# Nanobody substitutions against Diorhovirus thioredoxin

Target, thioredoxin from Diorhovirus (possibly one domain of it): MTVALIRTKGCQGCNIMVDILMQVVKAYAGSSGISFLIFDKTDVPNVILQYLGIKDFPTLVITSFERIVFDEEVVNCTLPKCKGDYFTILEGTQRYVDVTAAIEKYR

Starting nanobody, numbered sequentially along the chain: QVQLVESGGGLVQAGGSLRLSCAASGFTIDTYIMWWYRQAPGKEREWVAAIDAEDGKTWYADSVKGRFTISRDNAKNTVYLQMNSLKPEDTAVYYCNVNTFGAYAGARAYWGQGTQVTVSA

The predicted pose of the binder on its target:
Amino acid sequence: MTVALIRTKGCQGCNIMVDILMQVVKAYAGSSGISFLIFDKTDVPNVILQYLGIKDFPTLVITSFERIVFDEEVVNCTLPKCKGDYFTILEGTQRYVDVTAAIEKYR
Amino acid sequence: QVQLVESGGGLVQAGGSLRLSCAASGFTIDTYIMWWYRQAPGKEREWVAAIDAEDGKTWYADSVKGRFTISRDNAKNTVYLQMNSLKPEDTAVYYCNVNTFGAYAGARAYWGQGTQVTVSA
């Protein structure tokens, strides 16, 4: 399972969300099945942002995959549900409890 | 090629101090969150500390809070972990970590080789 925050500079909501995510990292300390990642948007390829439909920041991406991948097998799925079945996309600043609830959905 | 090299580990008595370094090459650490992890024998790798990019905001695992300090020097492309009041339970291999994207491969994790810290009673 992967939990990744995508942020941008000069974004106060992003700074709040980083703090919330780090509280989640503390709560899940020692959990071996969860990877927590934080990226600046400039470090994320535009093709991935476009595939996931990410337009605003902060955005939290949660998936059952061990990492966020732009895999030919995943992206070659032409059905609308493929993205929705593999990824949860949370735009904007989220509450701690909503982040943990979303994580538990994939556990 | 992204590379992380940890140094500064060693044998120290309980209550002692060590300073670990993580020298990065092949990228600049300026925009990345840098992470420290550790792995004790027979245990899973566990998170220790993290430091944000330009503002230098930091986070710590509860087991090290108040004793360890993560810092960065962007000019030297290096991250540090100052470890004070060391305990035998801090004995582990310590790893520096960064996560980046490849073009189509998704997120990639880079780890250093690790540096051994041994704290004797």

All structures and binding effects described here are computed predictions, and none has been measured.

## Round 1: Y32K and A103G

What verdict would you give Y32K with A103G, against the starting design as baseline?

Prediction: Neutral; binding is about flat. In CDR1, Lys32 keeps the tyrosine's contact with the target's Asp43 and adds a salt bridge. In CDR3, Gly103 gives up faint contacts with the target's Pro45 and Val47. The new charge pair brings no evident net benefit, and the baseline stays.

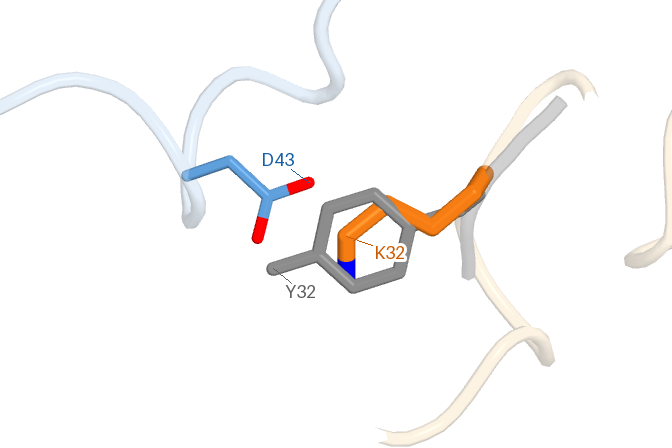
Y32K beside the target's Asp43, with the old side chain gray, the new one orange and target residues blue. Here and below, any dashes link polar atoms that lie close in one sampled model; the text counts only contacts that most of the models share.

## Round 2: F101M and Y104I

Does F101M with Y104I favour binding or disfavour it?

Prediction: Disfavours it. Phe101 in CDR3 rests against the target's Phe39, Val44 and Pro45. Methionine keeps these and also reaches the target's Asp43 and Phe70, while position 104 stays peripheral. The contacts do not explain the loss, though a flexible chain may fill this hydrophobic patch less well than a ring. Neither substitution is kept.

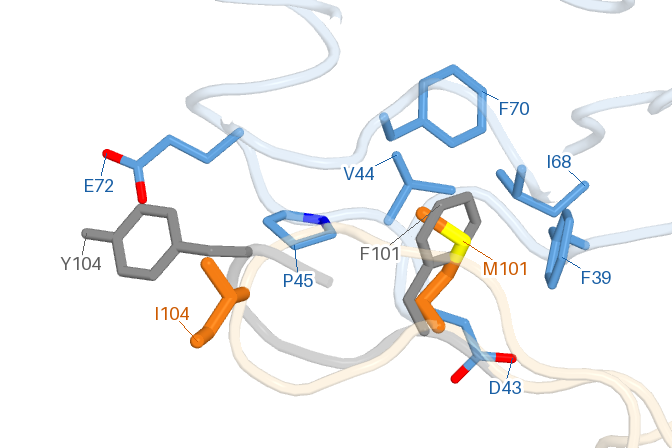
F101M and Y104I with the target's Phe39, Val44, Pro45, Phe70 and Glu72.

## Round 3: N99R and Y104I

Is the variant with N99R and Y104I a poorer binder than the baseline?

Prediction: Yes, a much poorer binder. Asn99 in CDR3 lies against the target's strand residues Leu37 and Phe39, whereas arginine holds only Leu37. Ile104 loses the tyrosine's light touch on the target's Phe70. A long, charged side chain plausibly fits this nonpolar surface badly, although it is not tested alone. Both are dropped.

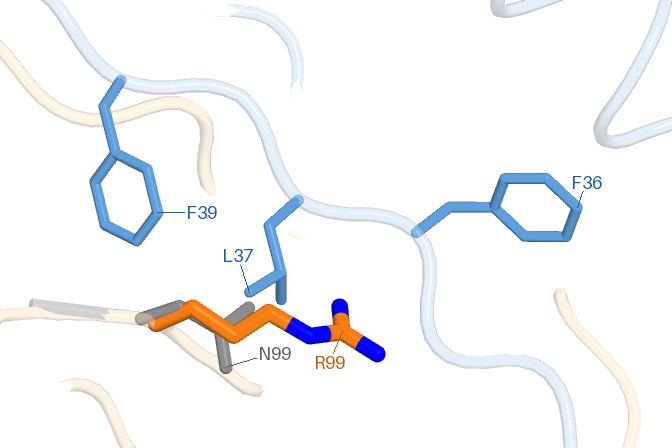
N99R with the target's Phe36, Leu37 and Phe39.

## Round 4: A103G

Does the variant with A103G alone gain or lose affinity?

Prediction: Neither; affinity is essentially unchanged. The binder's Ala103 only grazes the target's Pro45 and Val47, and glycine still grazes Pro45. The methyl group seems to contribute little, and the baseline stands.

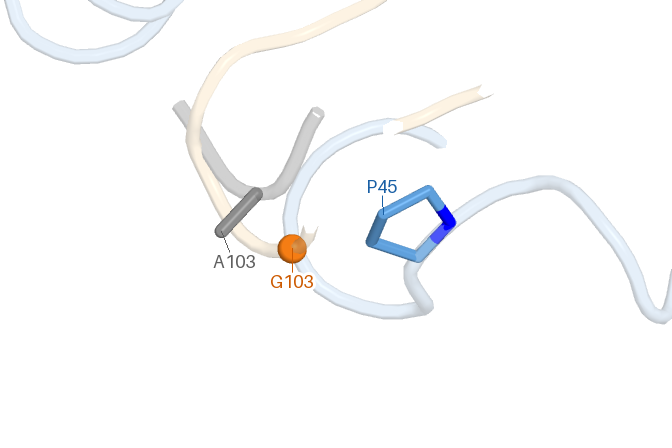
A103G near the target's Pro45.

## Round 5: T100L and A105G

Claim: the variant with T100L and A105G binds about as well as the baseline. True or false?

Prediction: False; the variant binds better. Leu100, like the threonine, only brushes the target's Phe39. Ala105 skims the target's Phe70, and Gly105 also comes near Pro45, Ile48 and Ile68. Such light contacts hardly explain the gain; CDR3 may settle differently, but neither substitution can take the credit alone. Both enter the baseline.

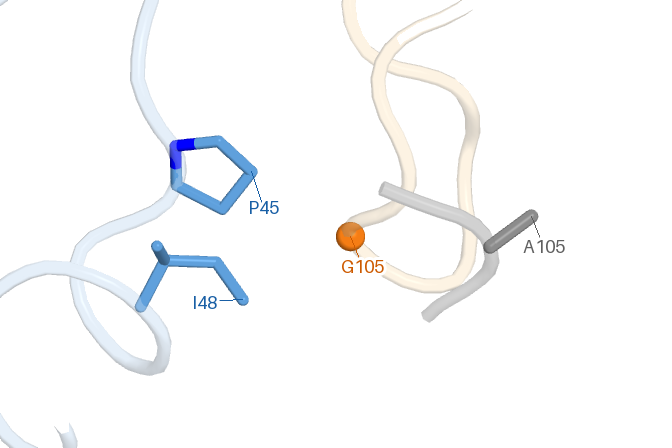
A105G near the target's Pro45 and Ile48, with the old binder laid onto the new pose.

## Round 6: E54Q and F101R

How would you judge E54Q with F101R for binding the target?

Prediction: Strongly unfavourable; binding falls a long way. Arg101 abandons the target's Phe39, Val44 and Pro45 for Asp43 and a salt bridge with Glu72. The binder's Ala107 loses its backbone hydrogen bond to the target's Ile68, and Gln54 in CDR2 loosens contact with the target's Lys9. Vacating the hydrophobic patch is the likeliest cost. The pair is discarded.

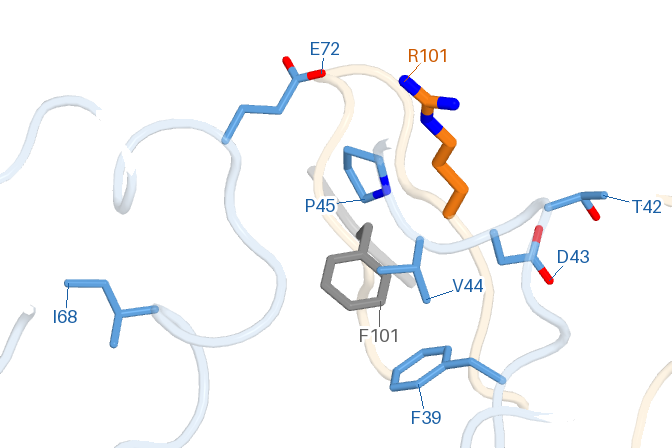
F101R with the target's Phe39, Asp43, Val44, Pro45 and Glu72.

## Round 7: D52F and W59I

Do D52F and W59I together favour binding or disfavour it?

Prediction: They disfavour it heavily. In the baseline's CDR2, Asp52 forms a salt bridge with the target's Arg7, while Trp59 covers the target's helix at Val18 and Met22 and hydrogen-bonds to Asp19. The variant cannot be placed reliably on the target, so its contacts are unknown. Losing the charge pair, the broad ring or both could be responsible. The baseline stays.

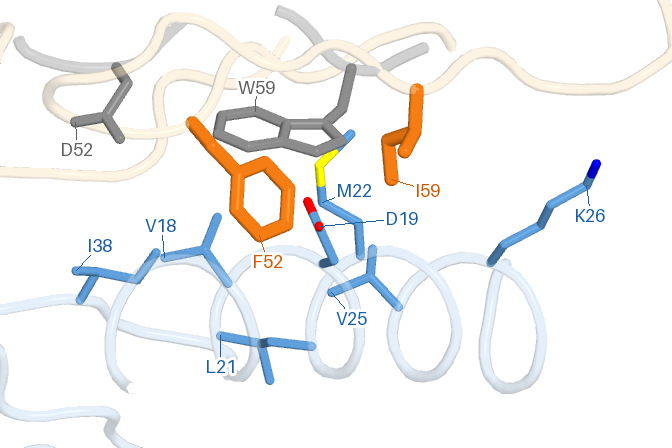
W59I and D52F with target residues including Val18, Asp19, Met22 and Ile38.

## Round 8: I33F

Does I33F make a poorer binder than the baseline?

Prediction: No, a better binder. Ile33 in CDR1 contacts the target's strand residue Ile38. Phenylalanine keeps that contact and extends to Val18 and Met22 on the target's helix. The larger nonpolar side chain probably helps by covering more of the hydrophobic surface between strand and helix. Phe33 joins the baseline.

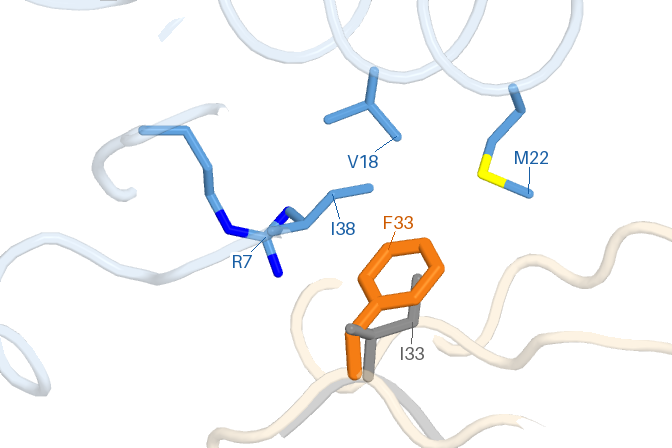
I33F with the target's Arg7, Val18, Met22 and Ile38.

## Round 9: T31S

Is affinity gained or lost with T31S?

Prediction: Neither; it holds about level. Threonine and serine at this CDR1 position both hydrogen-bond to the target's Asp43. The shared hydroxyl appears sufficient for that bond, with little role for the methyl group. Thr31 stays.

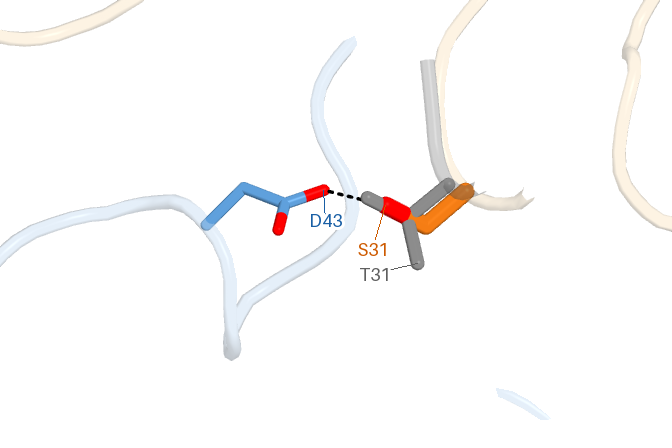
T31S beside the target's Asp43.

## Round 10: F33V and A107G

True or false: the variant with F33V and A107G and the baseline bind about equally?

Prediction: True, about equally. Val33 keeps the target's Ile38 but loses Val18 and Met22. Gly107 in CDR3 loses the target's Phe39 but retains the backbone hydrogen bond to Ile68. A new hydrogen bond from the binder's Asn99 to the target's Ile38 backbone may compensate, so the ring is not indispensable in this combination. The baseline is unchanged.

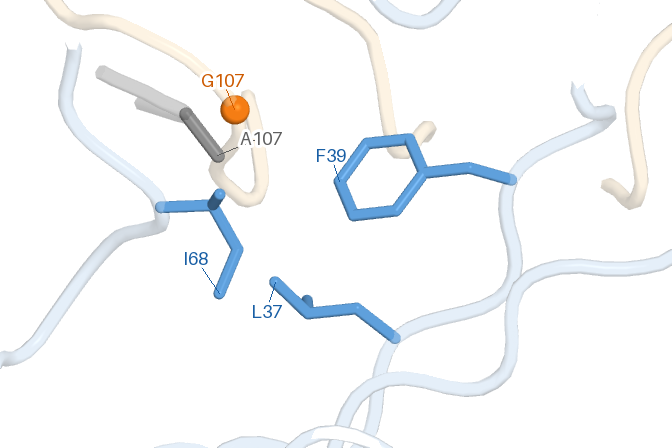
A107G with the target's Leu37, Phe39 and Ile68.

## Round 11: F33S

What is your verdict on F33S?

Prediction: Unfavourable; binding goes down. Serine only grazes the target's Arg7 and Ile38, giving up the ring's hold on Val18, Met22 and Ile38. Taken with the isoleucine and valine variants, this suggests that position 33 needs a nonpolar side chain that at least covers the target's Ile38. Phe33 remains.

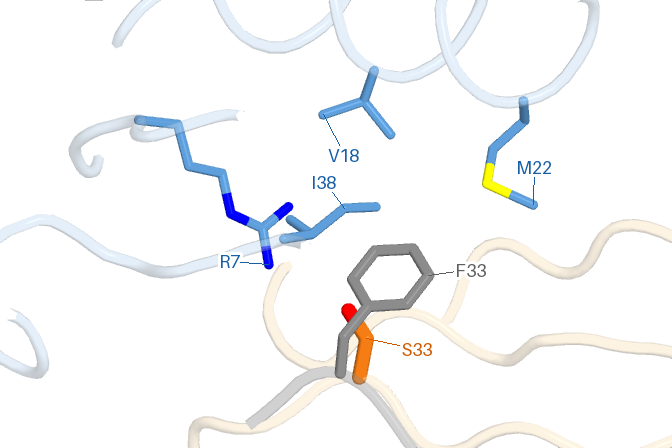
F33S with the target's Arg7, Val18, Met22 and Ile38.

## Round 12: Y32I and F101I

Does Y32I with F101I help binding or hinder it?

Prediction: Hinders it. Ile32 scarcely reaches the target's Asp43. Ile101 keeps the target's Phe39, Val44 and Pro45 but misses Ile48 and Phe70, which Phe101 reaches in this baseline. Either change may contribute, but every replacement of Phe101 so far accompanies a predicted loss, hinting that the ring matters. Both are set aside.

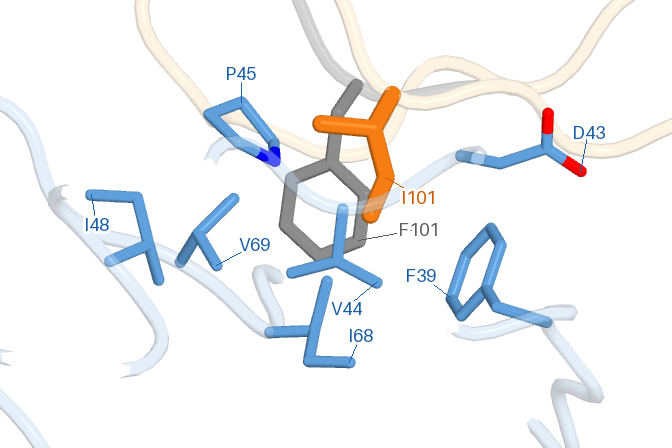
F101I with the target's Phe39, Val44, Pro45 and Ile48.

## Round 13: E54Q and A107N

Is the variant with E54Q and A107N a poorer binder than the baseline?

Prediction: No, it is a better binder. Glu54 sits near the like-charged Asp40 of the target; glutamine hydrogen-bonds to it instead and still contacts Lys9. Asn107 keeps the target's Phe39 and the backbone bond to Ile68, adding contact with Arg67 and another hydrogen bond to the Ile68 backbone. Relieved repulsion and a better-secured loop could both help. Both are carried forward, and the outcome suggests that F101R was the main problem in round 6.

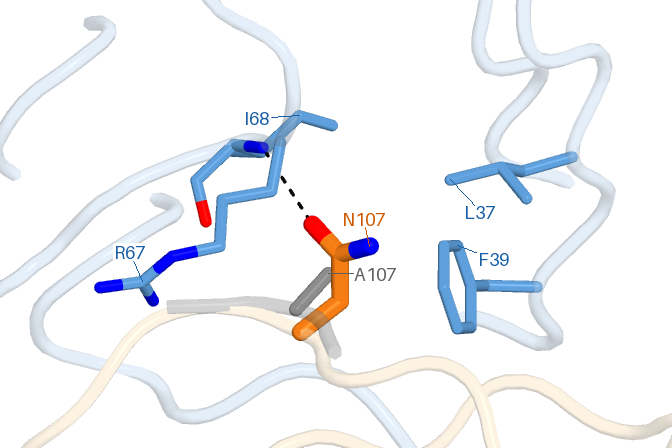
A107N with the target's Leu37, Phe39, Arg67 and Ile68.

## Round 14: Y104G

Does the Y104G variant gain or lose affinity?

Prediction: Neither; affinity stays about the same. The binder's Tyr104 merely skims the target's Phe70, and glycine makes no lasting contact. This ring seems to lie outside the working interface. The baseline keeps Tyr104.

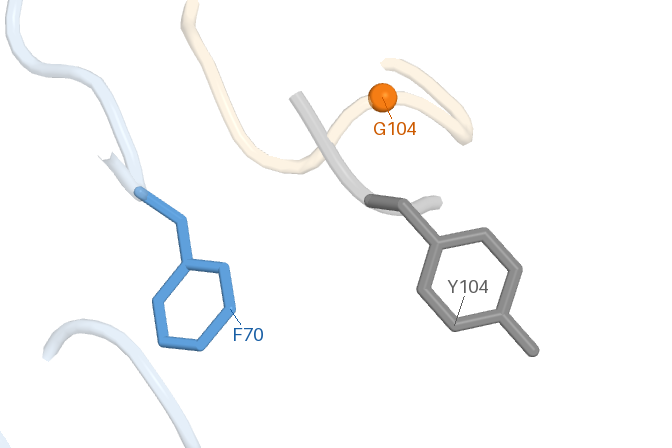
Y104G near the target's Phe70.

## Round 15: G105L

Claim: the G105L variant and the baseline bind about equally. True or false?

Prediction: True. Where the binder's Gly105 brushes the target's Phe70, leucine rests against it and forms a backbone hydrogen bond with it. The added contacts bring no evident gain, perhaps because they cost the loop some freedom. Position 105 apparently has room for more than glycine, but the baseline stands.

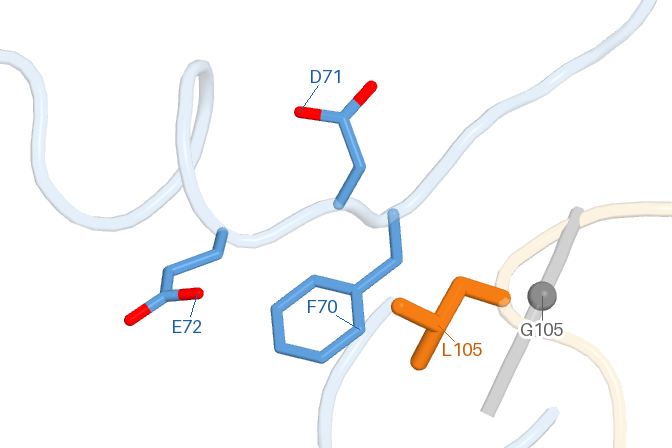
G105L with the target's Phe70, Asp71 and Glu72.

## Round 16: Q54A

What verdict would you give Q54A?

Prediction: Neutral; binding is flat. Ala54 gives up contact with the target's Lys9 and the hydrogen bond to Asp40, and only grazes Arg7. Those interactions thus seem dispensable. If position 54 helped in round 13, removing the negative charge is the likelier reason. Gln54 is retained.

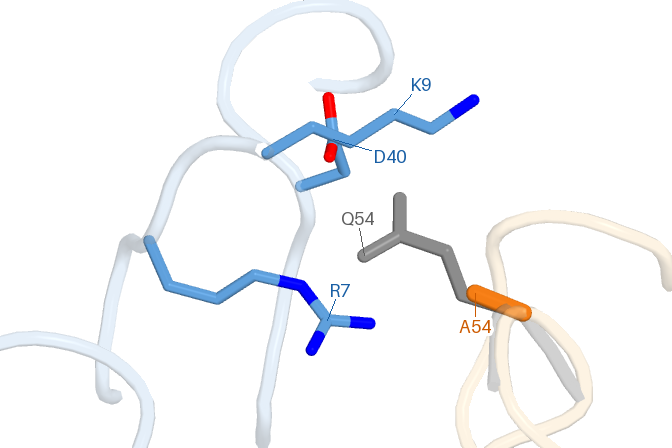
Q54A with the target's Arg7, Lys9 and Asp40.

## Round 17: W59P and G106Y

Does W59P with G106Y favour binding or disfavour it?

Prediction: Disfavours it. Pro59 keeps the target's Met22 but loses Val18. Gly106 lies lightly along the target's loop from Arg67 to Phe70, while tyrosine presses on Arg67 and Val69. Proline may cover the helix poorly or distort the binder's backbone, and tyrosine may crowd the loop; the pairing cannot separate these effects. Neither is adopted.

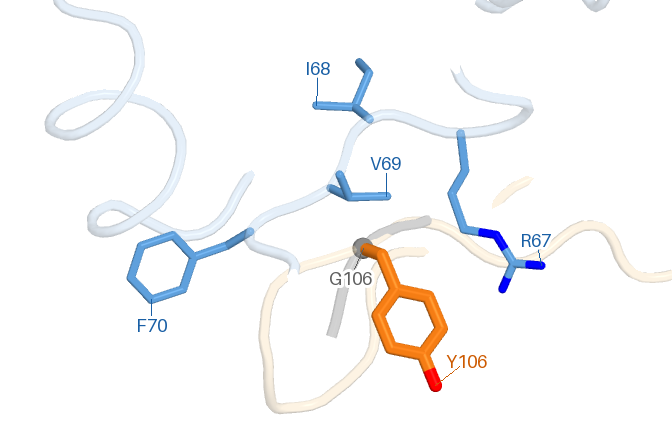
G106Y with the target's Arg67, Ile68, Val69 and Phe70.

## Round 18: Y104Q

Is the Y104Q variant a poorer binder than the baseline?

Prediction: No, an equivalent binder. Gln104 touches the target's Phe70 as lightly as tyrosine does. This tolerance suggests that the losses in rounds 2 and 3 owe more to F101M and N99R than to Y104I, though isoleucine is never tried alone. The baseline holds.

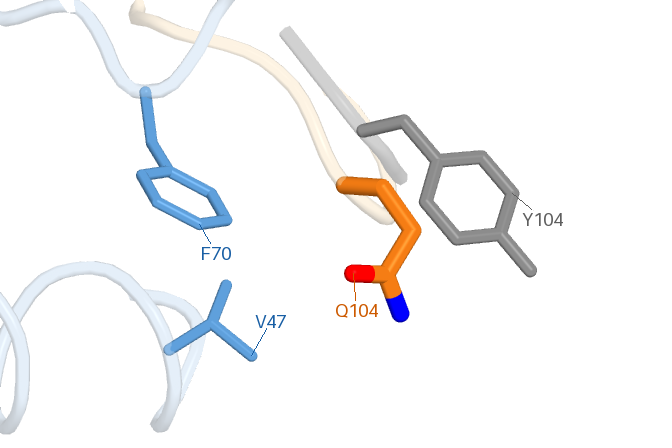
Y104Q near the target's Val47 and Phe70.

## Round 19: Y32R and Y104K

Do Y32R and Y104K together gain or lose affinity?

Prediction: Neither; affinity is about unchanged. Arg32 keeps contact with the target's Asp43 and adds a salt bridge, while Lys104 only skims the target's Phe70. As with lysine in round 1, the charge pair may merely repay the cost of shedding water. Neither substitution is kept.

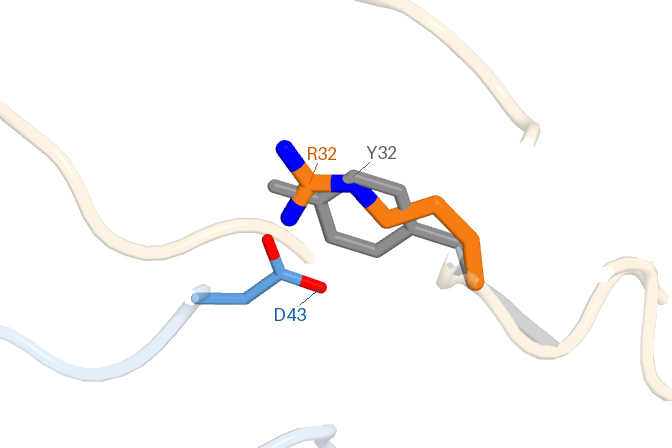
Y32R beside the target's Asp43.

## The final design

The best design carries I33F, E54Q, T100L, A105G and A107N. It is predicted to bind far better than the starting nanobody, with a confidently modelled interface.

Final sequence: QVQLVESGGGLVQAGGSLRLSCAASGFTIDTYFMWWYRQAPGKEREWVAAIDAQDGKTWYADSVKGRFTISRDNAKNTVYLQMNSLKPEDTAVYYCNVNLFGAYGGNRAYWGQGTQVTVSA

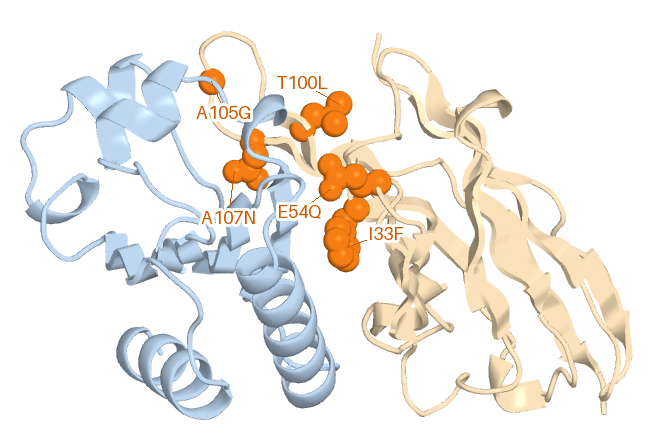
The final complex, with the target pale blue, the binder pale orange and side chains that differ from the start as orange spheres.

## What this target wants from a binder

The predictions favour covering two hydrophobic areas. The target's Val18, Met22, Val25 and Ile38 are met by the binder's Phe33, Trp35, Trp47 and Trp59, with phenylalanine the best single change tried at 33. The patch around the target's Phe39, Val44, Pro45 and Ile48 appears to prefer the aromatic Phe101, with a compact, uncharged Asn99 alongside.

Polar contacts frame these areas. The binder's Asp52 and Lys57 pair with the target's Arg7 and Asp19, a hydroxyl at 31 meets the target's Asp43, and Asn107 hydrogen-bonds to the target's Ile68 backbone. An uncharged residue seems to suit position 54, near the target's Asp40. Leu100 and Gly105 are favoured as a pair, while positions 103 to 105 tolerate several changes.

The predictions argue against serine at 33 and, on evidence from paired substitutions, against arginine at 99 or 101 and against replacing Phe101, Trp59 or Asp52. An extra salt bridge from position 32 brings no predicted gain.